Designing a minibinder against a Clostridium DjlA N-terminal domain protein

The target, a co-chaperone DjlA N-terminal domain-containing protein from Clostridium: MFLNELNIIESKAFVNLVRELANLDEIFAKEEEKLIEEYIDELTLRDQDIEKQSLEEIKDVFNSSTDRIKKIVFFELIGLALVDGEFEHKEEVFLKELAHDFNISFSRMLAFVDFFRNIKSVYDFTVVDYESKIKLIKEYAERLVS

The starting binder, a helical minibinder of 63 residues: MSARFRFFAKIGARLALESLREQGINLPILSEEVIKLIVKFLKLFFGNYSEEELIKRVKEVFQ

The site is mostly helical. The binder's N-terminal end lies against an acidic stretch of the target that includes E31 and E38, while binder R4 reaches target Y39 and E76. The binder's first two helices cover the target's hydrophobic F116, I119, Y130, I134 and I137, with target K120, K133 and K138 along the rim. Every structure and outcome here is a computed prediction, with no laboratory measurement behind it. Each mutant is built on and compared with the current lead, initially the starting binder, and changes always name binder residues.

1. S2A+F46M on the binder sends predicted binding far below the current lead. Binder S2 packs against target L35 and hydrogen-bonds to E38 through both side chain and backbone, while binder F46 only grazes E38 and E42. The mutant cannot be placed reliably, so its contacts are unknown. Losing the serine hydroxyl may matter, but the two changes cannot be separated.

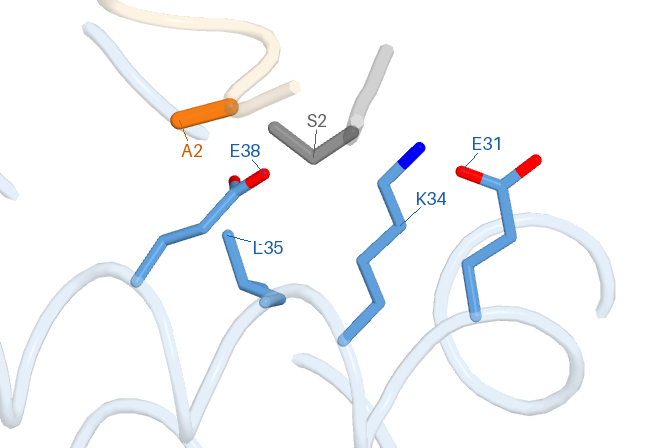
S2A beside target E31, K34, L35 and E38, with the old side chain gray, the new one orange and target residues blue. These views use one predicted model apiece and draw its polar contacts as dashes; the description keeps to bonds found in a majority of the models.

2. Given R14E, the model expects improved binding. The arginine, on helix 1, hardly reaches target K120, whereas glutamate packs against it and forms a salt bridge. Replacing a positive charge with a negative one beside a lysine probably explains the gain. This mutant becomes the current lead.

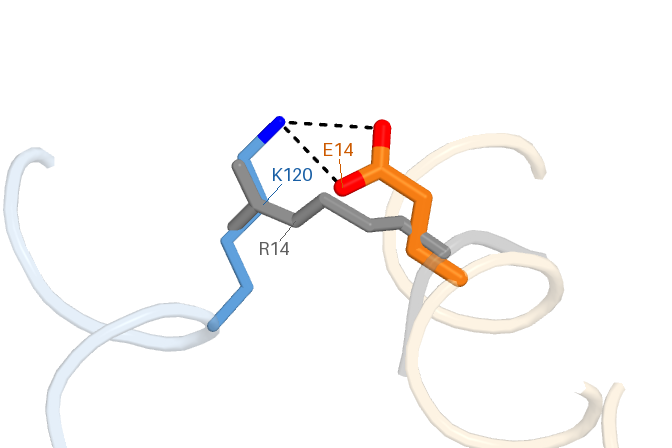
R14E and target K120.

3. Were the binder to take on E22H, predicted binding would stay about the same. Binder E22, further along helix 1, forms a salt bridge with target K133, and histidine makes no lasting contact. That bridge seems to contribute little. The current lead keeps E22.

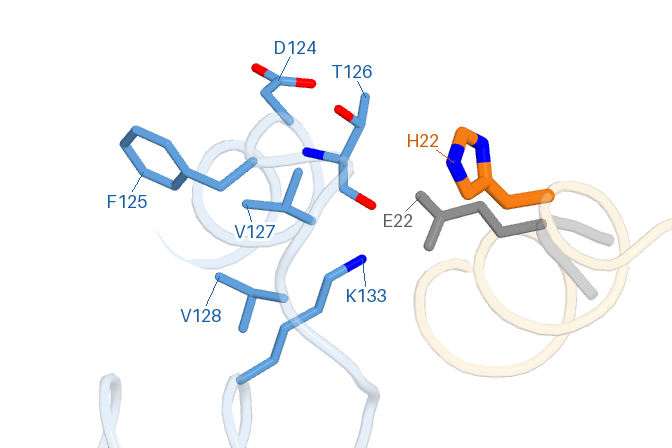
E22H with target K133 and the stretch from D124 to V128.

4. According to the prediction, F5W+L15Q binds worse than the current lead. On helix 1, W5 packs against target E38, which F5 only brushed. Q15 still rests on target K120, as leucine did, and adds a hydrogen bond to its backbone. However, binder L44, N48 and Y49 lose their packing on target M1, E42 and D41, respectively. Either change could be responsible, and both are dropped.

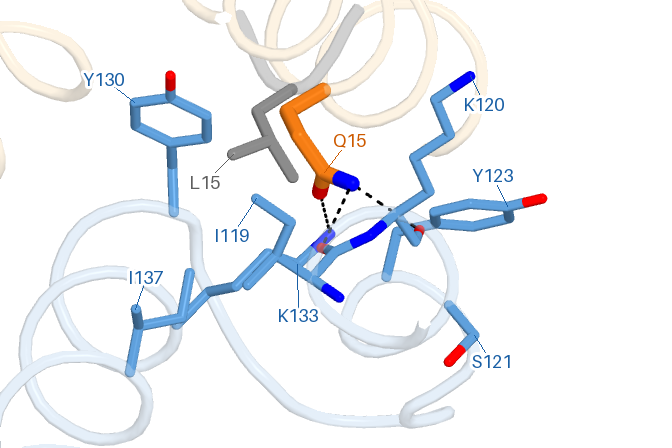
L15Q among target I119, K120, Y123, Y130 and I137.

5. Bearing I11F+F45Y, the binder is predicted to bind far less strongly. F11, on helix 1, touches target I119 and K120 just as isoleucine did. At the end of helix 2, Y45 keeps target M1 but loses I119. Binder F8 also leaves target F116, and binder F41 leaves I119. Extra bulk or a hydroxyl may disturb this hydrophobic cluster, though the pair hides which.

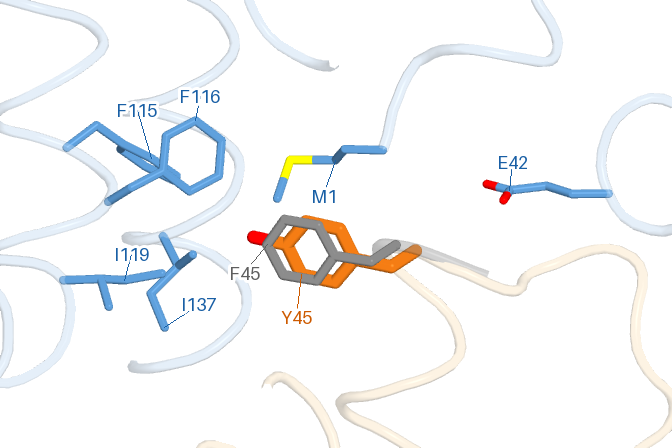
F45Y with target M1, F115, F116 and I119.

6. Mutant L44Y+F46Y is predicted to be strongly affinity-lowering. Binder L44, on helix 2, nestles among target M1, I134, I137 and K138. Tyrosine keeps M1 and K138 and hydrogen-bonds to the K138 backbone, but gives up both isoleucines. Y46, in the following loop, stays at the fringe of the interface. The lost hydrophobic packing is a plausible cause, though neither change is isolated.

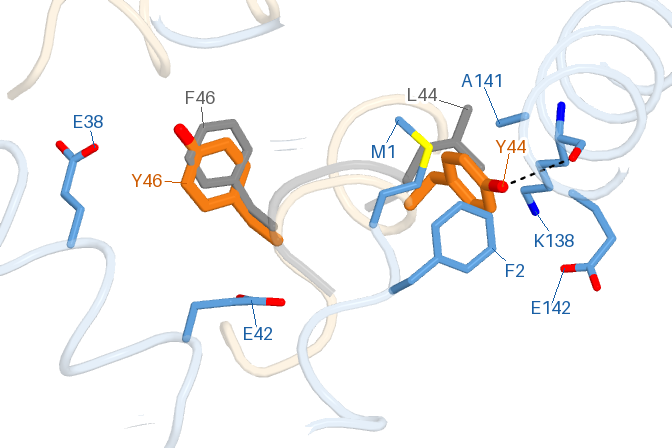
L44Y+F46Y with target M1, F2, E38, E42 and K138.

7. With E14Q+L44Y, predicted binding falls far below the current lead. Neutral Q14 still lies against target K120 but cannot form the salt bridge. Y44 this time holds target I134 and K138 while losing M1 and I137, and binder R4 slips off target L35 and L80. Tyrosine at 44 is common to this mutant and the previous one, which casts suspicion on it without clearing Q14.

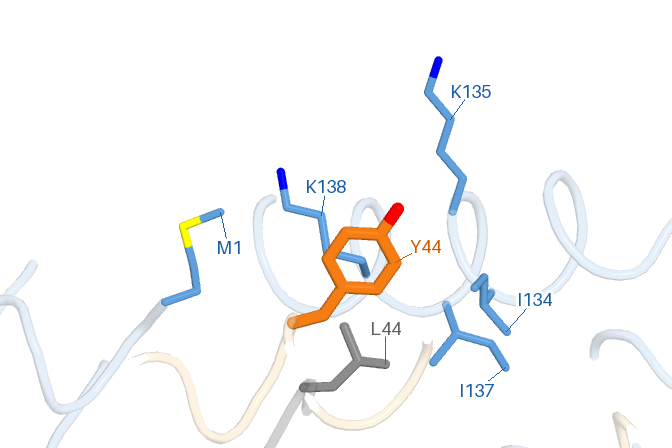
L44Y with target M1, I134, I137 and K138.

8. Given L44D, the model expects greatly diminished binding. Aspartate forms a salt bridge with target K138 and a backbone hydrogen bond with target M1, but abandons I134 and I137. Binder F41 also loses target I119. A charge pair at the rim apparently cannot repay the loss of leucine's hydrophobic packing, so L44 stays.

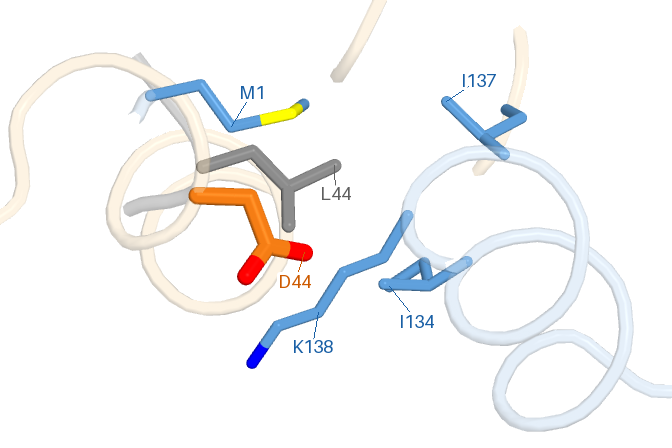
L44D with target M1, I134, I137 and K138.

9. Were the binder to take on F45W, the predicted result would be an improvement in binding. Phenylalanine touches target M1 and I119. Tryptophan keeps M1 and trades I119 for F75, F115 and F116. Its larger ring system probably fills this aromatic pocket better, enough to outweigh binder A16 easing off target Y130 and binder L44 off I137. F45W joins R14E in the current lead.

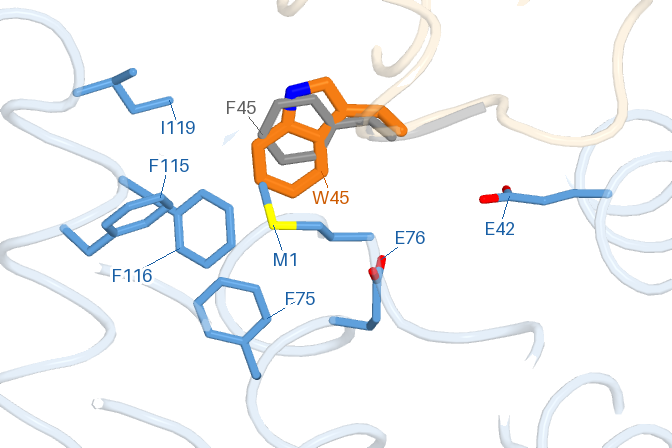
F45W with target M1, F75, F115, F116 and I119.

10. According to the prediction, L15F binds worse than the current lead. Leucine now packs on target K120 and Y123. Phenylalanine keeps K120 and reaches Y130 and I137, but leaves Y123, while binder F8 and F41 lose target F116 and I119. The rigid ring may win its new contacts by displacing neighboring parts of the binder.

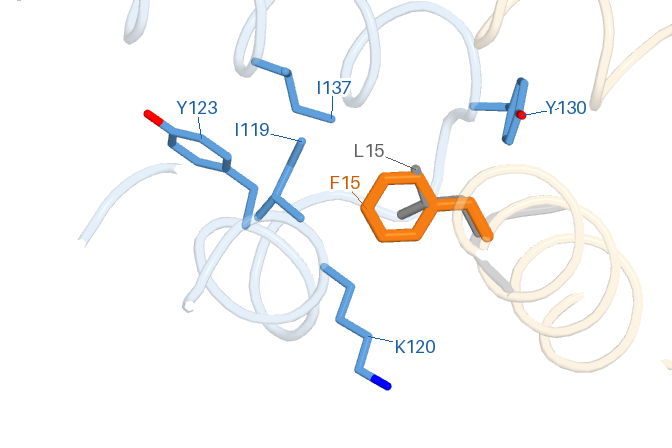
L15F with target K120, Y123, Y130 and I137.

11. Bearing S2H, the binder is expected to bind far less strongly. Histidine packs on target K34 and E38 and still hydrogen-bonds to E38, but serine's backbone bond to E38 and its contact with L35 vanish. Binder A3 also loses its backbone bond to target E31. A small side chain seems necessary to seat the start of helix 1 this closely.

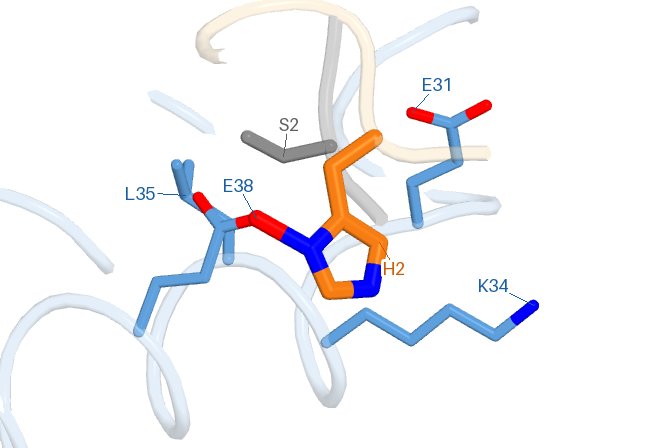
S2H with target E31, K34, L35 and E38.

12. Mutant A16K+N48V is predicted to be sharply affinity-lowering. Binder A16, on helix 1, only skims target Y130, while loop residue N48 packs on target E42 and hydrogen-bonds to its backbone. Neither replacement holds a stable contact. The whole binder shifts, separating its S19 from target Y130 and its Y49 from the E38 backbone. Valine lacks asparagine's hydrogen-bonding amide, but the long lysine could equally be the cause.

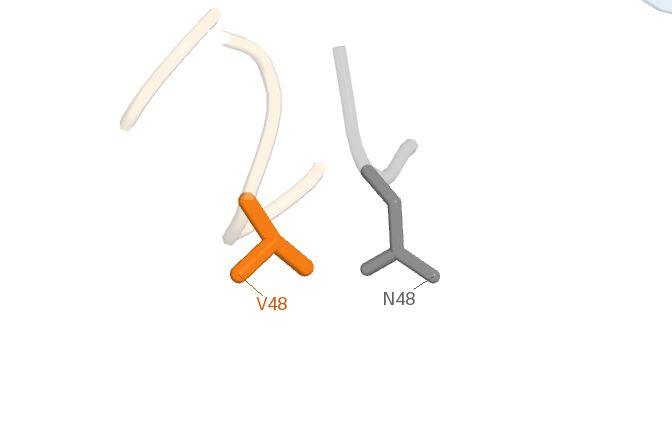
N48V with the old binder laid onto the new pose, where no target residue is close enough to be drawn.

13. W45I on the binder lowers predicted binding relative to the current lead. Isoleucine packs on target M1 and adds a backbone hydrogen bond to it, but falls short of F75, F115 and F116. Hydrophobic character alone appears insufficient when the side chain cannot reach the aromatic pocket.

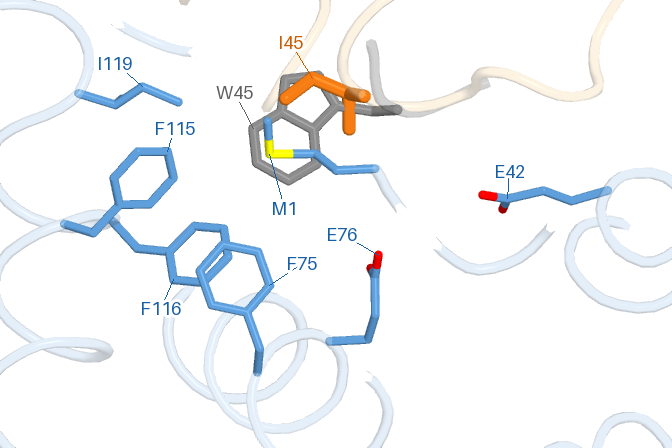
W45I with target M1, F75, F115 and F116.

14. Given L44F, the model expects much weaker binding. Phenylalanine keeps target K138, picks up target F2 and makes a backbone hydrogen bond to M1, but leaves I134. Binder W45 loses its packing on target M1, and binder F8 on F116. Taken with the tyrosine and aspartate mutants, this suggests that the position needs leucine's size and shape as well as its hydrophobicity.

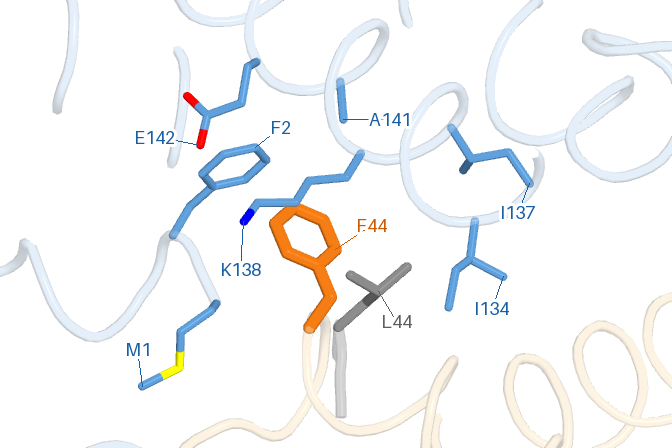
L44F with target M1, F2, I134, I137 and K138.

15. Were the binder to take on S2T+A16K, the predicted result would be a large loss of binding. Threonine preserves the contact with target L35 and the side-chain hydrogen bond to E38, and adds K34, yet loses the backbone bond to E38. K16 packs on target Y130, while binder S19 loses Y130 and binder E22 loses K133, as in the earlier A16K mutant. Lysine may crowd this surface, but its effect cannot be separated from threonine's.

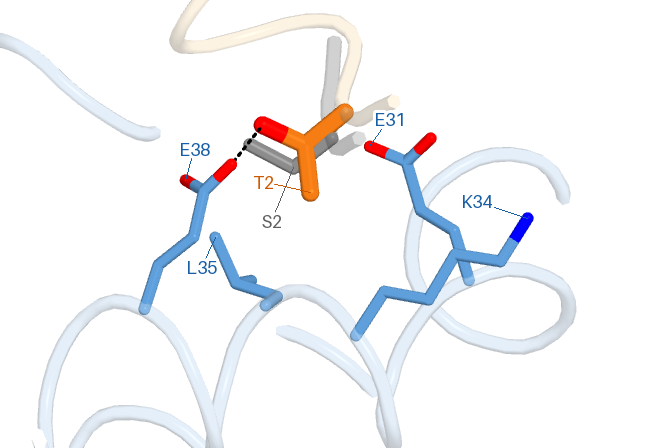
S2T with target E31, K34, L35 and E38.

16. According to the prediction, M1F binds worse than the current lead. The binder's own first residue lies loosely near target E31, K34 and E38, and phenylalanine is similarly loose beside K34 and E38. Elsewhere, binder A16 gains target Y130 and binder F41 gains I137. These contacts do not explain the decline.

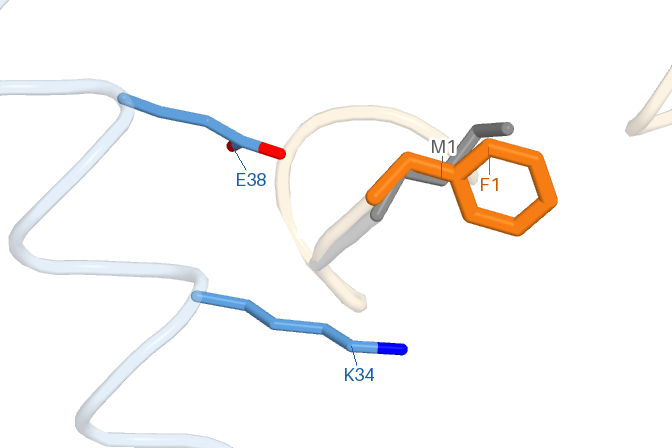
Binder M1F with target K34 and E38.

17. Bearing W45L, the binder is predicted to bind far less strongly. Like isoleucine, leucine keeps target M1 and forfeits F75, F115 and F116, which again suggests that tryptophan's reach matters. New packing by binder I11 and E14 on target K120 does not compensate. The contacts leave unclear why leucine fares worse than isoleucine.

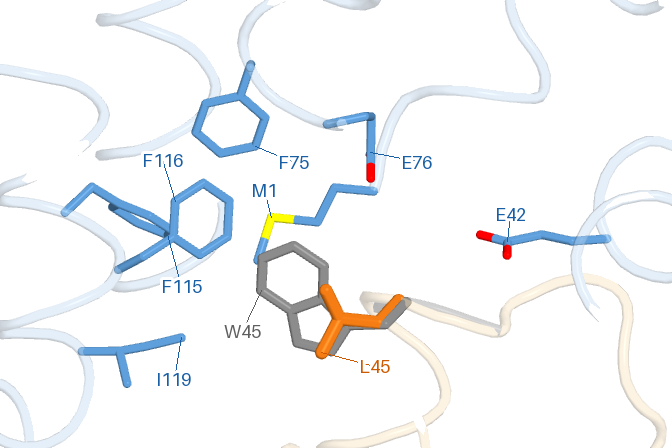
W45L with target M1, F75, F115 and F116.

18. Mutant L15M+F46Y is predicted to be affinity-enhancing. Methionine keeps target K120 and Y123 and extends to Y130 and I137, perhaps because its flexible chain can adapt where phenylalanine's ring cannot. Y46 packs on and hydrogen-bonds to target E38, which F46 only grazed. Binder S19 gains a hydrogen bond to target K133, although binder F41 loses I134. Neither change is tested alone, so the credit goes to the pair, and both enter the current lead.

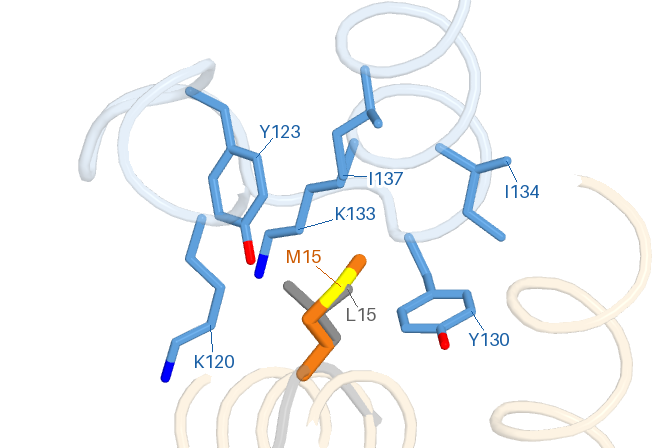
L15M with target K120, Y123, Y130 and I137.

19. E14D on the binder leaves predicted binding about level with the current lead. The shorter aspartate hardly reaches target K120 and loses the salt bridge, while binder E18 gains one with target K133. That may compensate, or negative charge near K120 may matter more than the particular bridge. The current lead keeps E14.

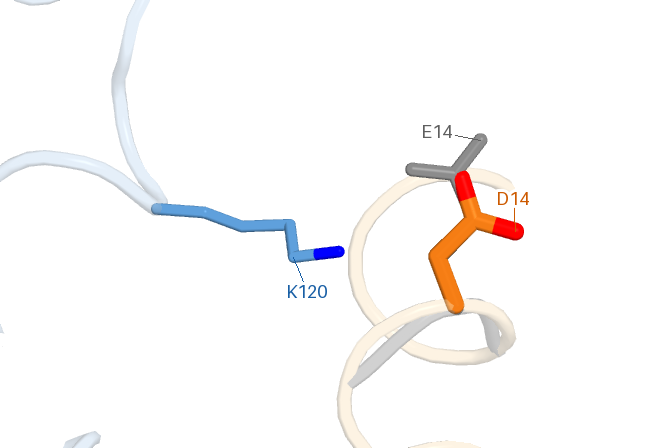
E14D and target K120.

The best design overall carries R14E+L15M+F45W+F46Y. Its interface is confidently modelled, and it is predicted to bind far better than the starting binder.

Its sequence: MSARFRFFAKIGAEMALESLREQGINLPILSEEVIKLIVKFLKLWYGNYSEEELIKRVKEVFQ

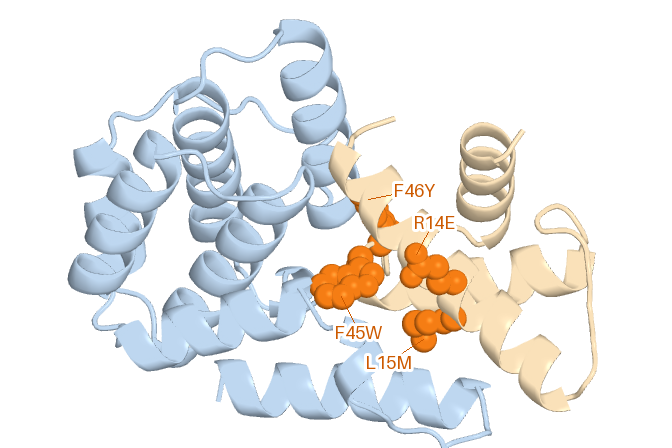
The whole final complex, with the target pale blue, the binder pale orange and the side chains that differ from the start as orange spheres.

For this target, the predictions favor a closely fitted hydrophobic center. Binder position 45 does best with tryptophan, which reaches target F75, F115 and F116, and position 44 with leucine, set among target M1, I134 and K138. Binder F7, F8, I11 and F41 extend the packing over target V83, F116 and I119, while binder R4 grips target Y39 and E76, though none of these is tested alone.

Around that center, the predictions favor serine at binder position 2 against target E38 and an acidic residue at 14 near target K120. Flexible methionine at 15 and hydrogen-bonding tyrosine at 46 are favored as a pair, while the salt bridge from binder E22 appears dispensable.

The predictions argue against aliphatic replacements at 45, aromatic or acidic ones at 44, histidine at 2, and phenylalanine at 1 or 15. Lysine at 16 is also suspect, though seen only alongside other changes. Throughout, a new contact tends not to help when it costs the packing or backbone hydrogen bonds that already seat the binder.